# Shaping an antibody interface on a PqqD family protein

The starting design is an antibody Fv set against a helix and a strand of a bacterial PqqD family protein. Nothing was measured in a binding experiment: every structure and outcome here is computed.

Target: MNRLHQLAINDEGFVFDPTTGESFTTNPTGLTILQGLRAQKSPSQIVEDLCADFEVQPEDAERDINDFIDVLRTHKLI

Starting design: VH: EVQLVESGGGLVQPGRSLTLSCGASGFTSDFLGTHWVRQAPGKGLEWVSGIYGRAGLIGYADSVKGRFIISRDNAKNSLYLHMRSLTAEDTALYYCAKTPGGSSRLRFALLYWGQGTLVTVSS VL: QSVLTQPPSVSAAPGQKVAISCSGSTSDVFEDGVSWYQQFPGTAPKLLLYDNNKRPSGIPDRFSGSKSGTSATLGITGLQTGDEAVYFCSTHDVNKLAYLFGGGTKLTVL

Backbone model:
């Protein structure tokens, strides 16, 4: 099910999954989304974080979040 | 029409760095995987690295972890491979490859390929 | 070190059929489906099959695929001299965020 709380994540976007024993990385935008989802922030709260930390429009941030969720689901992290 | 064009290959000495580029056209908002696949002369295909989606989970082959960094500029539809600490074993034709967009059953198929850019690591 | 194993070569006469095998080491190796690529000398790989047995547009039905457990097979019937190429199997490993390729099988049509 949702395994985001099990992930070991550092500030540089390195991620270790102890369930699979595998590691991967994410870029700064992805790190913000991943940490927001792990902290159980609402989509609108994550949009605010992305707009505050990056020069993105809210509509683009919403698309990035939805895409990221789909990628997580495809890879069975949620 | 989708096109992928790699550039930046060349002859480099061992231990040096090189950045490859892949320009994509016909893609405007593709959140699915973009990848580097290499082929050493006379050898098979080896996946090197890939980015999944716009915000991107990133994977690397064990042979390049810690030495190569993949990045993508979505505004420019460009994929990059920053290679450092190159060795002779990195000598290969480097392809840019891409999955189709959306939630298609094709999402894991590398449907689009460039023609490759040659990297030769030699003294 | 995950490995997709293919025979290094196969051969058959024109008009005959051939099967090219691809084996993985774990029970879930092909969970995301198998793709097959055809590569002629000096050209980029071309997607031949995806999702085990699906053909992209333009691929004739004499190319077929199957999967059972840790084994996948590319079948080619009515062999033509123009089928002489290297054939690679591939799969996506969702746990590693990685693609795996077999070592390739060179098909010779004699």
């Amino acid at each position: 099910m949702n395994r985001l709380h099990q992930l070991a994540i550092n500030d540089e976007g390195f991620v270790f999954d102890p369930t699979t024993g595998e590691s991967f990385t994410t870029n700064p935008t992805g790190l913000t989304i991943l940490q927001g989802l792990r902290a159980q922030k609402s989509p609108s709260q994550i949009v605010e974080d992305l707009c505050a930390d990056f020069e993105v429009q809210p509509e683009d941030a919403e698309r990035d979040i939805n895409d990221f969720i789909d990628v997580l689901r495809t890879h069975k992290l949620i | 029409e989708v096109q992928l064009v790699e550039s930046g290959g060349g002859l480099v000495q061992p231990g040096r760095s090189l950045t490859l580029s892949c320009g994509a056209s016909g893609f405007t908002s593709d959140f699915l995987g973009t990848h580097w696949v290499r082929q050493a002369p006379g050898k098979g295909l080896e996946w090197v690295s890939g980015i999944y989606g716009r915000a991107g989970l990133i994977g690397y082959a064990d042979s390049v972890k810690g030495r190569f960094i993949i990045s993508r500029d979505n505004a420019k539809n460009s994929l990059y491979l920053h290679m450092r600490s190159l060795t002779a074993e990195d000598t290969a034709l480097y392809y840019c490859a891409k999955t189709p967009g959306g939630s298609s059953r094709l999402r894991f198929a590398l449907l689009y390929w460039g023609q490759g850019t040659l990297v030769t690591v030699s003294s | 070190q995950s490995v997709l194993t293919q025979p290094p070569s196969v051969s058959a006469a024109p008009g005959q059929k051939v099967a090219i095998s691809c084996s993985g080491s774990t029970s879930d190796v092909f969970e995301d489906g198998v793709s097959w690529y055809q590569q002629f000398p000096g050209t980029a790989p071309k997607l031949l099959l995806y999702d085990n047995n699906k053909r992209p547009s333009g691929i004739p039905d004499r190319f077929s695929g199957s999967k059972s457990g840790t084994s996948a097979t590319l079948g080619i019937t009515g062999l033509q001299t123009g089928d002489e190429a290297v054939y690679f199997c591939s799969t996506h490993d969702v746990n590693k965020l990685a693609y795996l390729f077999g070592g390739g099988t060179k098909l010779t049509v004699l």

Numbering is sequential along each chain. Antibody residues are marked heavy or light, and all others belong to the target.

CDR-H2 bridges the two surfaces. Heavy Y52 rests on V71 and H75 of the helix, heavy R54 pairs with D64, heavy L57 lies against F24, F68 and V71, and heavy I58 bonds backbone to backbone with T25 of the strand. CDR-L3 gathers around H75, while light K96 and light E31 form salt bridges with E22 and K76, respectively.

## CDR-H2 between helix and strand

Problem: What happens when heavy Y52→L and heavy R54→K are made together?

Solution: The variant is predicted to bind worse, and the starting design remains the current lead. Tyrosine covered V71 and H75, while arginine paired with D64 and made a backbone hydrogen bond to D67. No reliable pose emerges for the shorter replacements, so neither can be blamed alone.

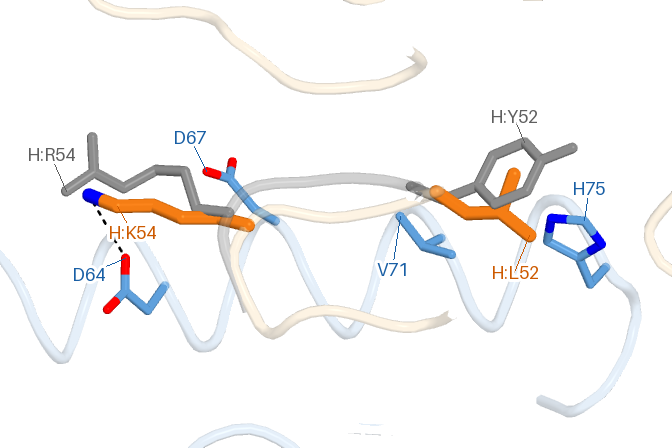
Heavy Y52→L and R54→K near target D64, D67, V71 and H75, with old side chains gray, new ones orange and target residues blue. These views use one predicted model apiece and draw its polar contacts as dashes; a bond that most other predictions lack is treated as absent in the text.

Problem: How does heavy A55→F fare in the same loop?

Solution: The calculation disfavors it. Alanine sat against T29, with a backbone hydrogen bond to N27. The phenylalanine variant cannot be placed with confidence, perhaps because a ring is too bulky here.

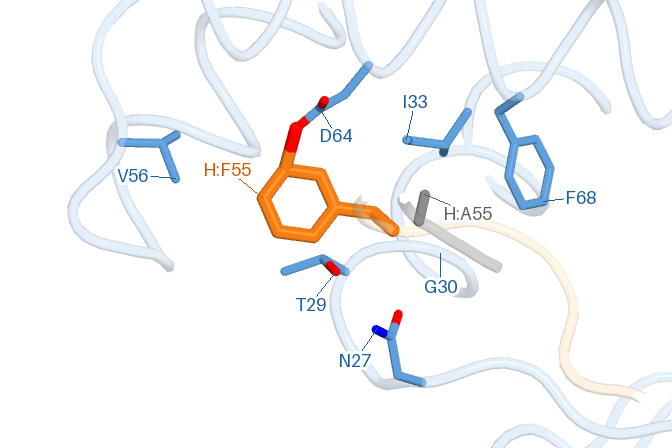
Heavy A55→F with target residues including N27, T29, D64 and F68.

## Around H75 and K76

Problem: What does light H92→Y do in CDR-L3?

Solution: It is predicted to strengthen binding greatly and becomes the current lead. Histidine only leaned on H75, whereas tyrosine both packs and hydrogen-bonds there. Its longer, hydroxyl-tipped ring probably fits this polar aromatic partner better.

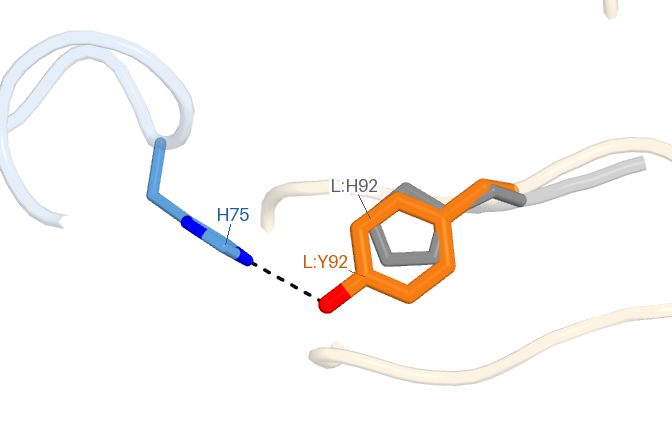
Light H92→Y beside target H75.

Problem: What follows from heavy L32→F in CDR-H1?

Solution: This variant is predicted to bind better and is carried forward. Leucine merely grazed D67, D70 and V71. Phenylalanine settles against V71, T74 and H75, suggesting that its broad ring fills space leucine left open.

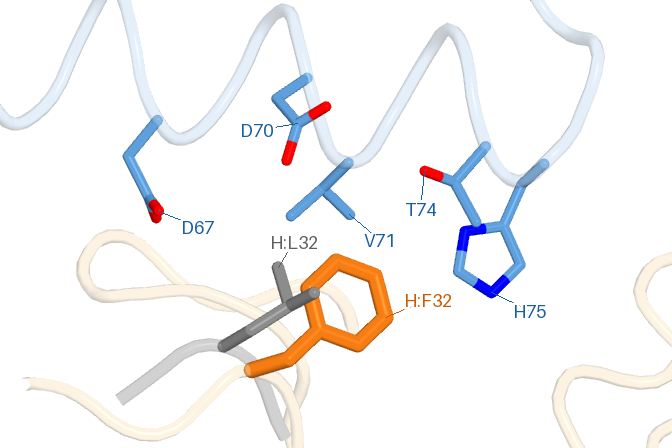
Heavy L32→F with target D67, D70, V71, T74 and H75.

Problem: How do light D28→K and light D32→E affect CDR-L1?

Solution: The calculation favors the pair, and both join the current lead. Neither aspartate held a lasting contact, nor does light K28, but light E32 forms a salt bridge with K76. Heavy R54 also gains packing against D67. Glutamate's extra reach is a plausible cause, though the substitutions are not tested separately.

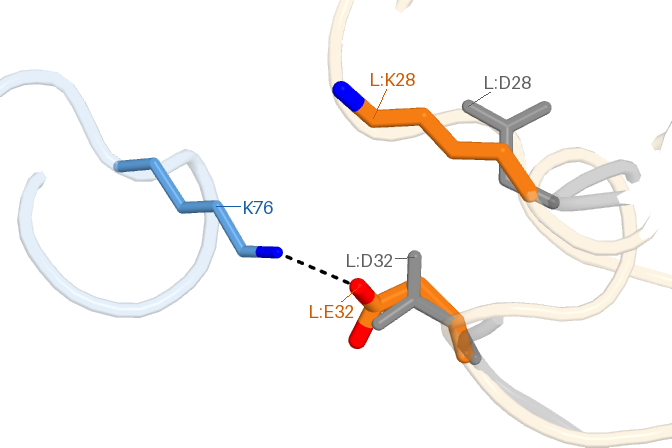
Light D28→K and D32→E with target K76.

Problem: What is the effect of combining heavy F32→L with light Y92→H?

Solution: The variant is predicted to bind much worse and is dropped. Leucine gives up V71 and T74 and only brushes D67, while histidine hydrogen-bonds to H75 without packing on it. Heavy R107 also loses its bonds to D70 and T74. Undoing both earlier gains suggests that ring packing matters beyond the hydrogen bond.

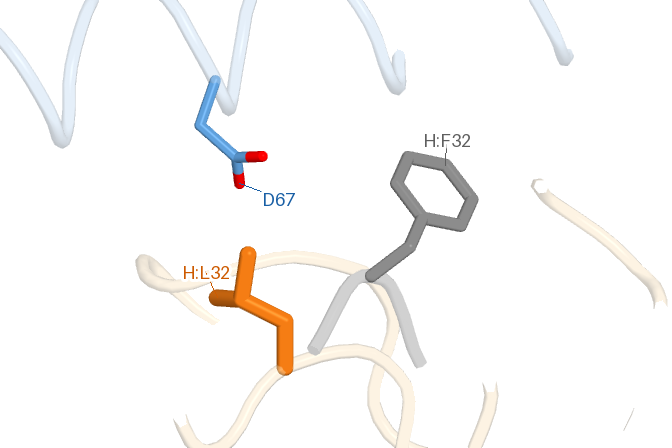
Heavy F32→L near target D67, with the old binder laid onto the new pose.

## CDR-H1 and its surroundings

Problem: What does heavy T34→M change?

Solution: It is predicted to weaken binding, so threonine stays. Neither side chain steadily touches the target. Heavy R54 gains packing on D64, but heavy R107 loses its D70 salt bridge, hinting that the larger methionine shifts nearby loops.

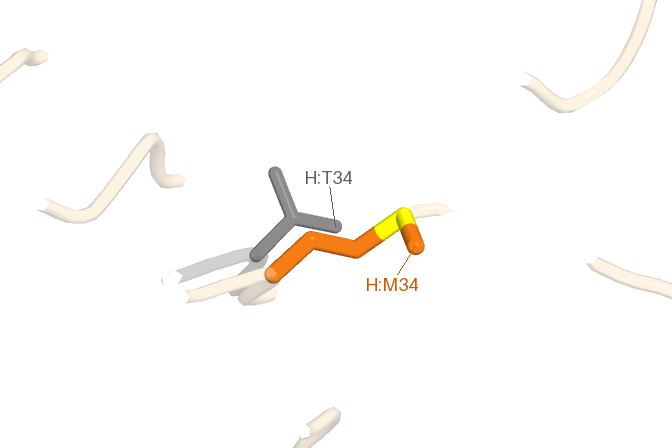
Heavy T34→M, with no target residue close enough to be drawn.

Problem: How does heavy F32→Y compare with the current lead?

Solution: It is disfavored by the calculation. Tyrosine keeps the packing on V71 and T74 and adds a hydrogen bond to T74, but the backbone bond between heavy G56 and N27 disappears. Accommodating the hydroxyl may displace the antibody slightly.

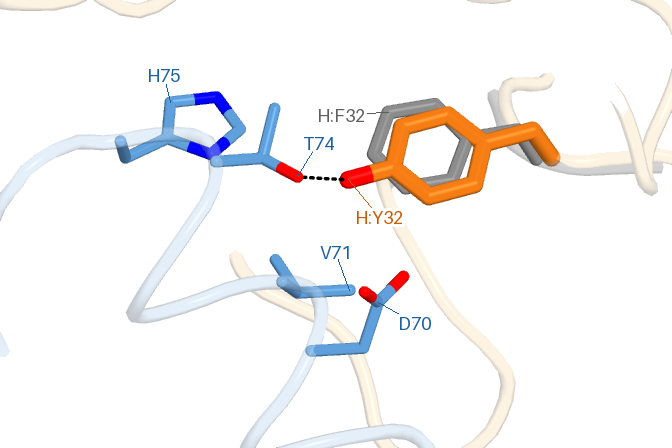
Heavy F32→Y with target D70, V71, T74 and H75.

## The loops facing the helix

Problem: What happens with heavy G53→H in CDR-H2 and light V94→Y in CDR-L3?

Solution: Together they are predicted to weaken binding sharply, and neither is kept. Glycine lay just within reach of D67 and V71, and valine fitted against H75 and K76. The variant has no dependable pose, and either added ring could be causing crowding.

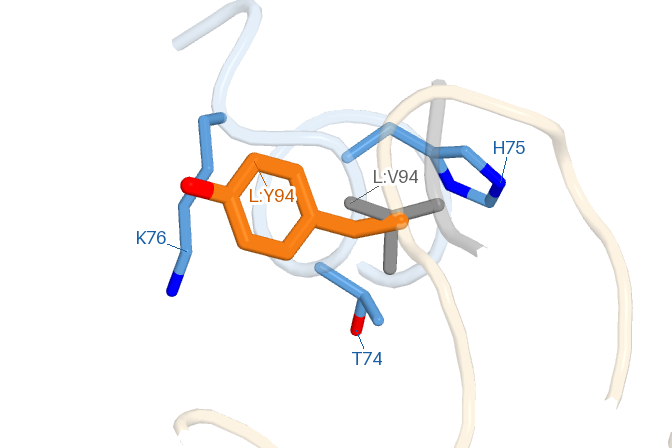
Light V94→Y with target T74, H75 and K76.

Problem: What does heavy R107→S do in CDR-H3?

Solution: The variant is predicted to bind worse. Arginine formed a salt bridge with D70 and a hydrogen bond to T74, whereas short, neutral serine holds neither. The bond from heavy G56 to N27 goes too. The position appears to need both reach and charge.

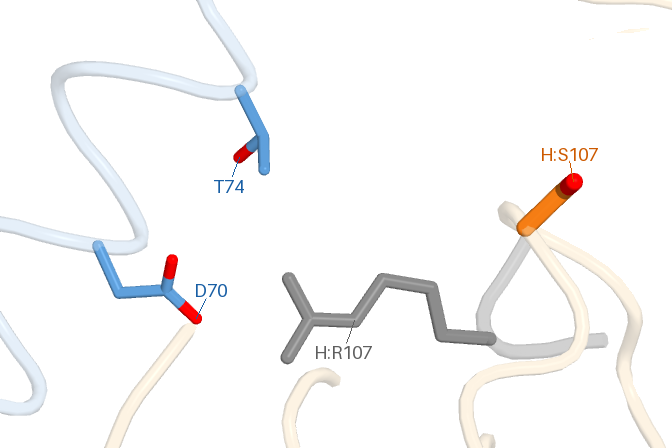
Heavy R107→S with target D70 and T74.

Problem: How does heavy Y52→E fare in CDR-H2?

Solution: The calculation disfavors it. Glutamate still touches H75 but loses V71, whose nonpolar surface probably suits a ring better than a charge. Heavy R107 gains packing on T74 but loses D70, heavy F32 leaves T74, and heavy G56 loses its bond to N27.

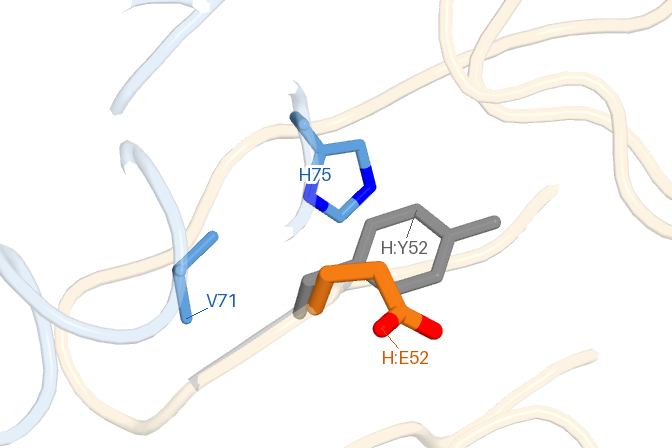
Heavy Y52→E with target V71 and H75.

## CDR-H3 and CDR-L3

Problem: What results from heavy R105→K with light Y99→F?

Solution: The pair is predicted to strengthen binding, giving a new current lead. Neither position has a persistent target contact before or after, and heavy R54 loses its packing on D67. The contacts do not explain this gain.

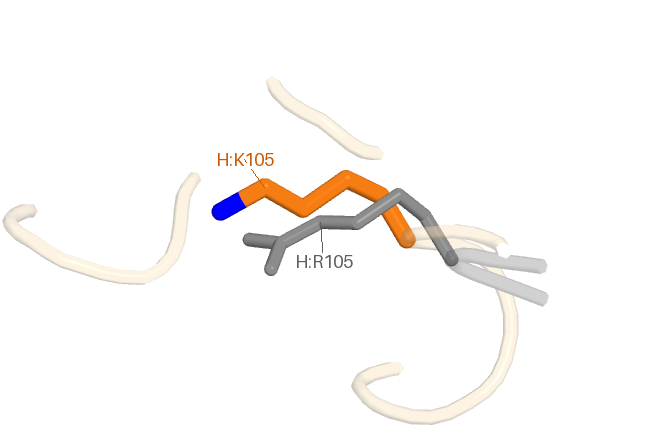
Heavy R105→K, with no target residue near enough to be shown.

## CDR-H2 and its neighbors

Problem: What is the effect of heavy A55→L with heavy R107→K?

Solution: This variant is predicted to bind far worse and is set aside. Alanine in the current lead nestles against T29 and F68. Leucine keeps T29, trades F68 for D64 and makes a backbone bond to N27, while heavy G56 loses its own. Lysine retains the hydrogen bond to T74 but misses D70. Either substitution could contribute.

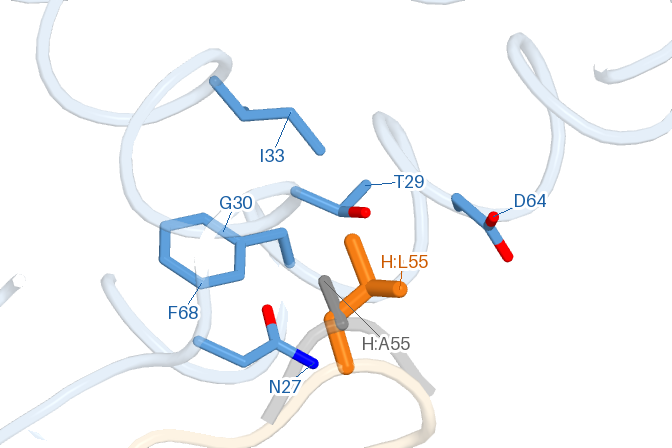
Heavy A55→L with target residues including N27, T29, D64 and F68.

Problem: What do heavy A55→H and heavy L57→Q do together?

Solution: They are strongly disfavored by the calculation. Alanine touched T29 and F68, and leucine covered F24, F68 and V71, but the new pose is too uncertain to read. Bulk at the first position or polarity at the second could upset this largely hydrophobic patch.

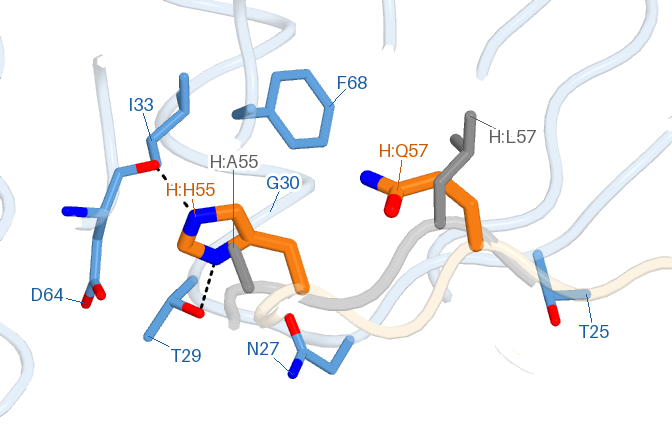
Heavy A55→H and L57→Q with target residues including T25, N27, T29 and F68.

Problem: How does heavy Y52→H fare?

Solution: It is predicted to weaken binding, and tyrosine stays. Like glutamate, histidine keeps H75 but loses V71, suggesting that a large ring is needed to span both. Heavy R54 gains packing on D67 and heavy A55 a backbone bond to N27, but hydrogen bonds from heavy G56 to N27 and framework heavy K65 to S23 are lost.

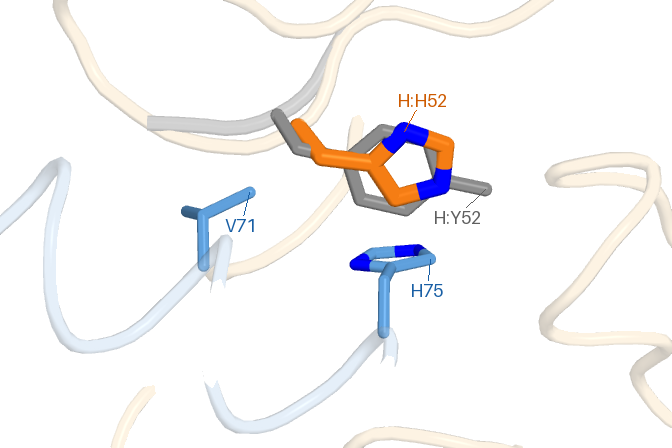
Heavy Y52→H with target V71 and H75.

## What this target wants

The best design carries heavy L32→F and R105→K with light D28→K, D32→E, H92→Y and Y99→F. It is predicted to bind far better than the start, with a confidently modelled interface.

Final design: VH: EVQLVESGGGLVQPGRSLTLSCGASGFTSDFFGTHWVRQAPGKGLEWVSGIYGRAGLIGYADSVKGRFIISRDNAKNSLYLHMRSLTAEDTALYYCAKTPGGSSKLRFALLYWGQGTLVTVSS VL: QSVLTQPPSVSAAPGQKVAISCSGSTSKVFEEGVSWYQQFPGTAPKLLLYDNNKRPSGIPDRFSGSKSGTSATLGITGLQTGDEAVYFCSTYDVNKLAFLFGGGTKLTVL

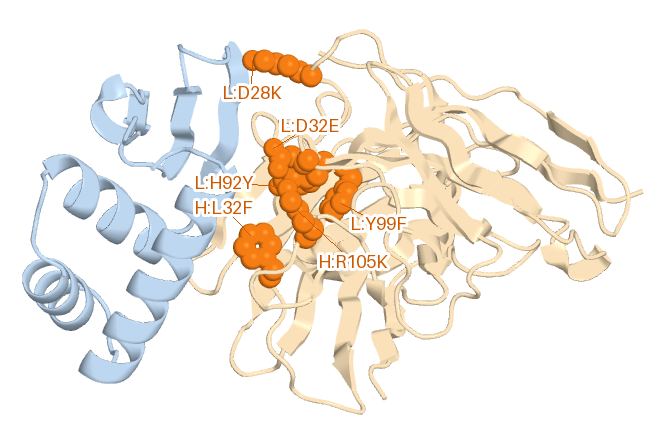
The final complex, with the target pale blue, the antibody pale orange and side chains that differ from the start as orange spheres.

The predictions favor aromatic rings around V71, T74 and H75: phenylalanine at heavy 32 and tyrosine at heavy 52 and light 92. Hydrophobic heavy L57 and light L97 extend the packing onto F24. Complementary charges surround this center, with heavy R54 at D64, heavy R107 at D70, light K96 at E22, and light E31 and E32 at K76.

The predictions also favor a small side chain at heavy 55, where CDR-H2 runs close enough for backbone bonds to T25, T26 and N27. They argue against bulk there or at heavy 34, glutamate or histidine at heavy 52, a hydroxyl on the heavy 32 ring, and removing the long, charged side chain at heavy 107. Heavy G53, heavy L57 and light V94 are replaced only in pairs, so the case for keeping each is less certain.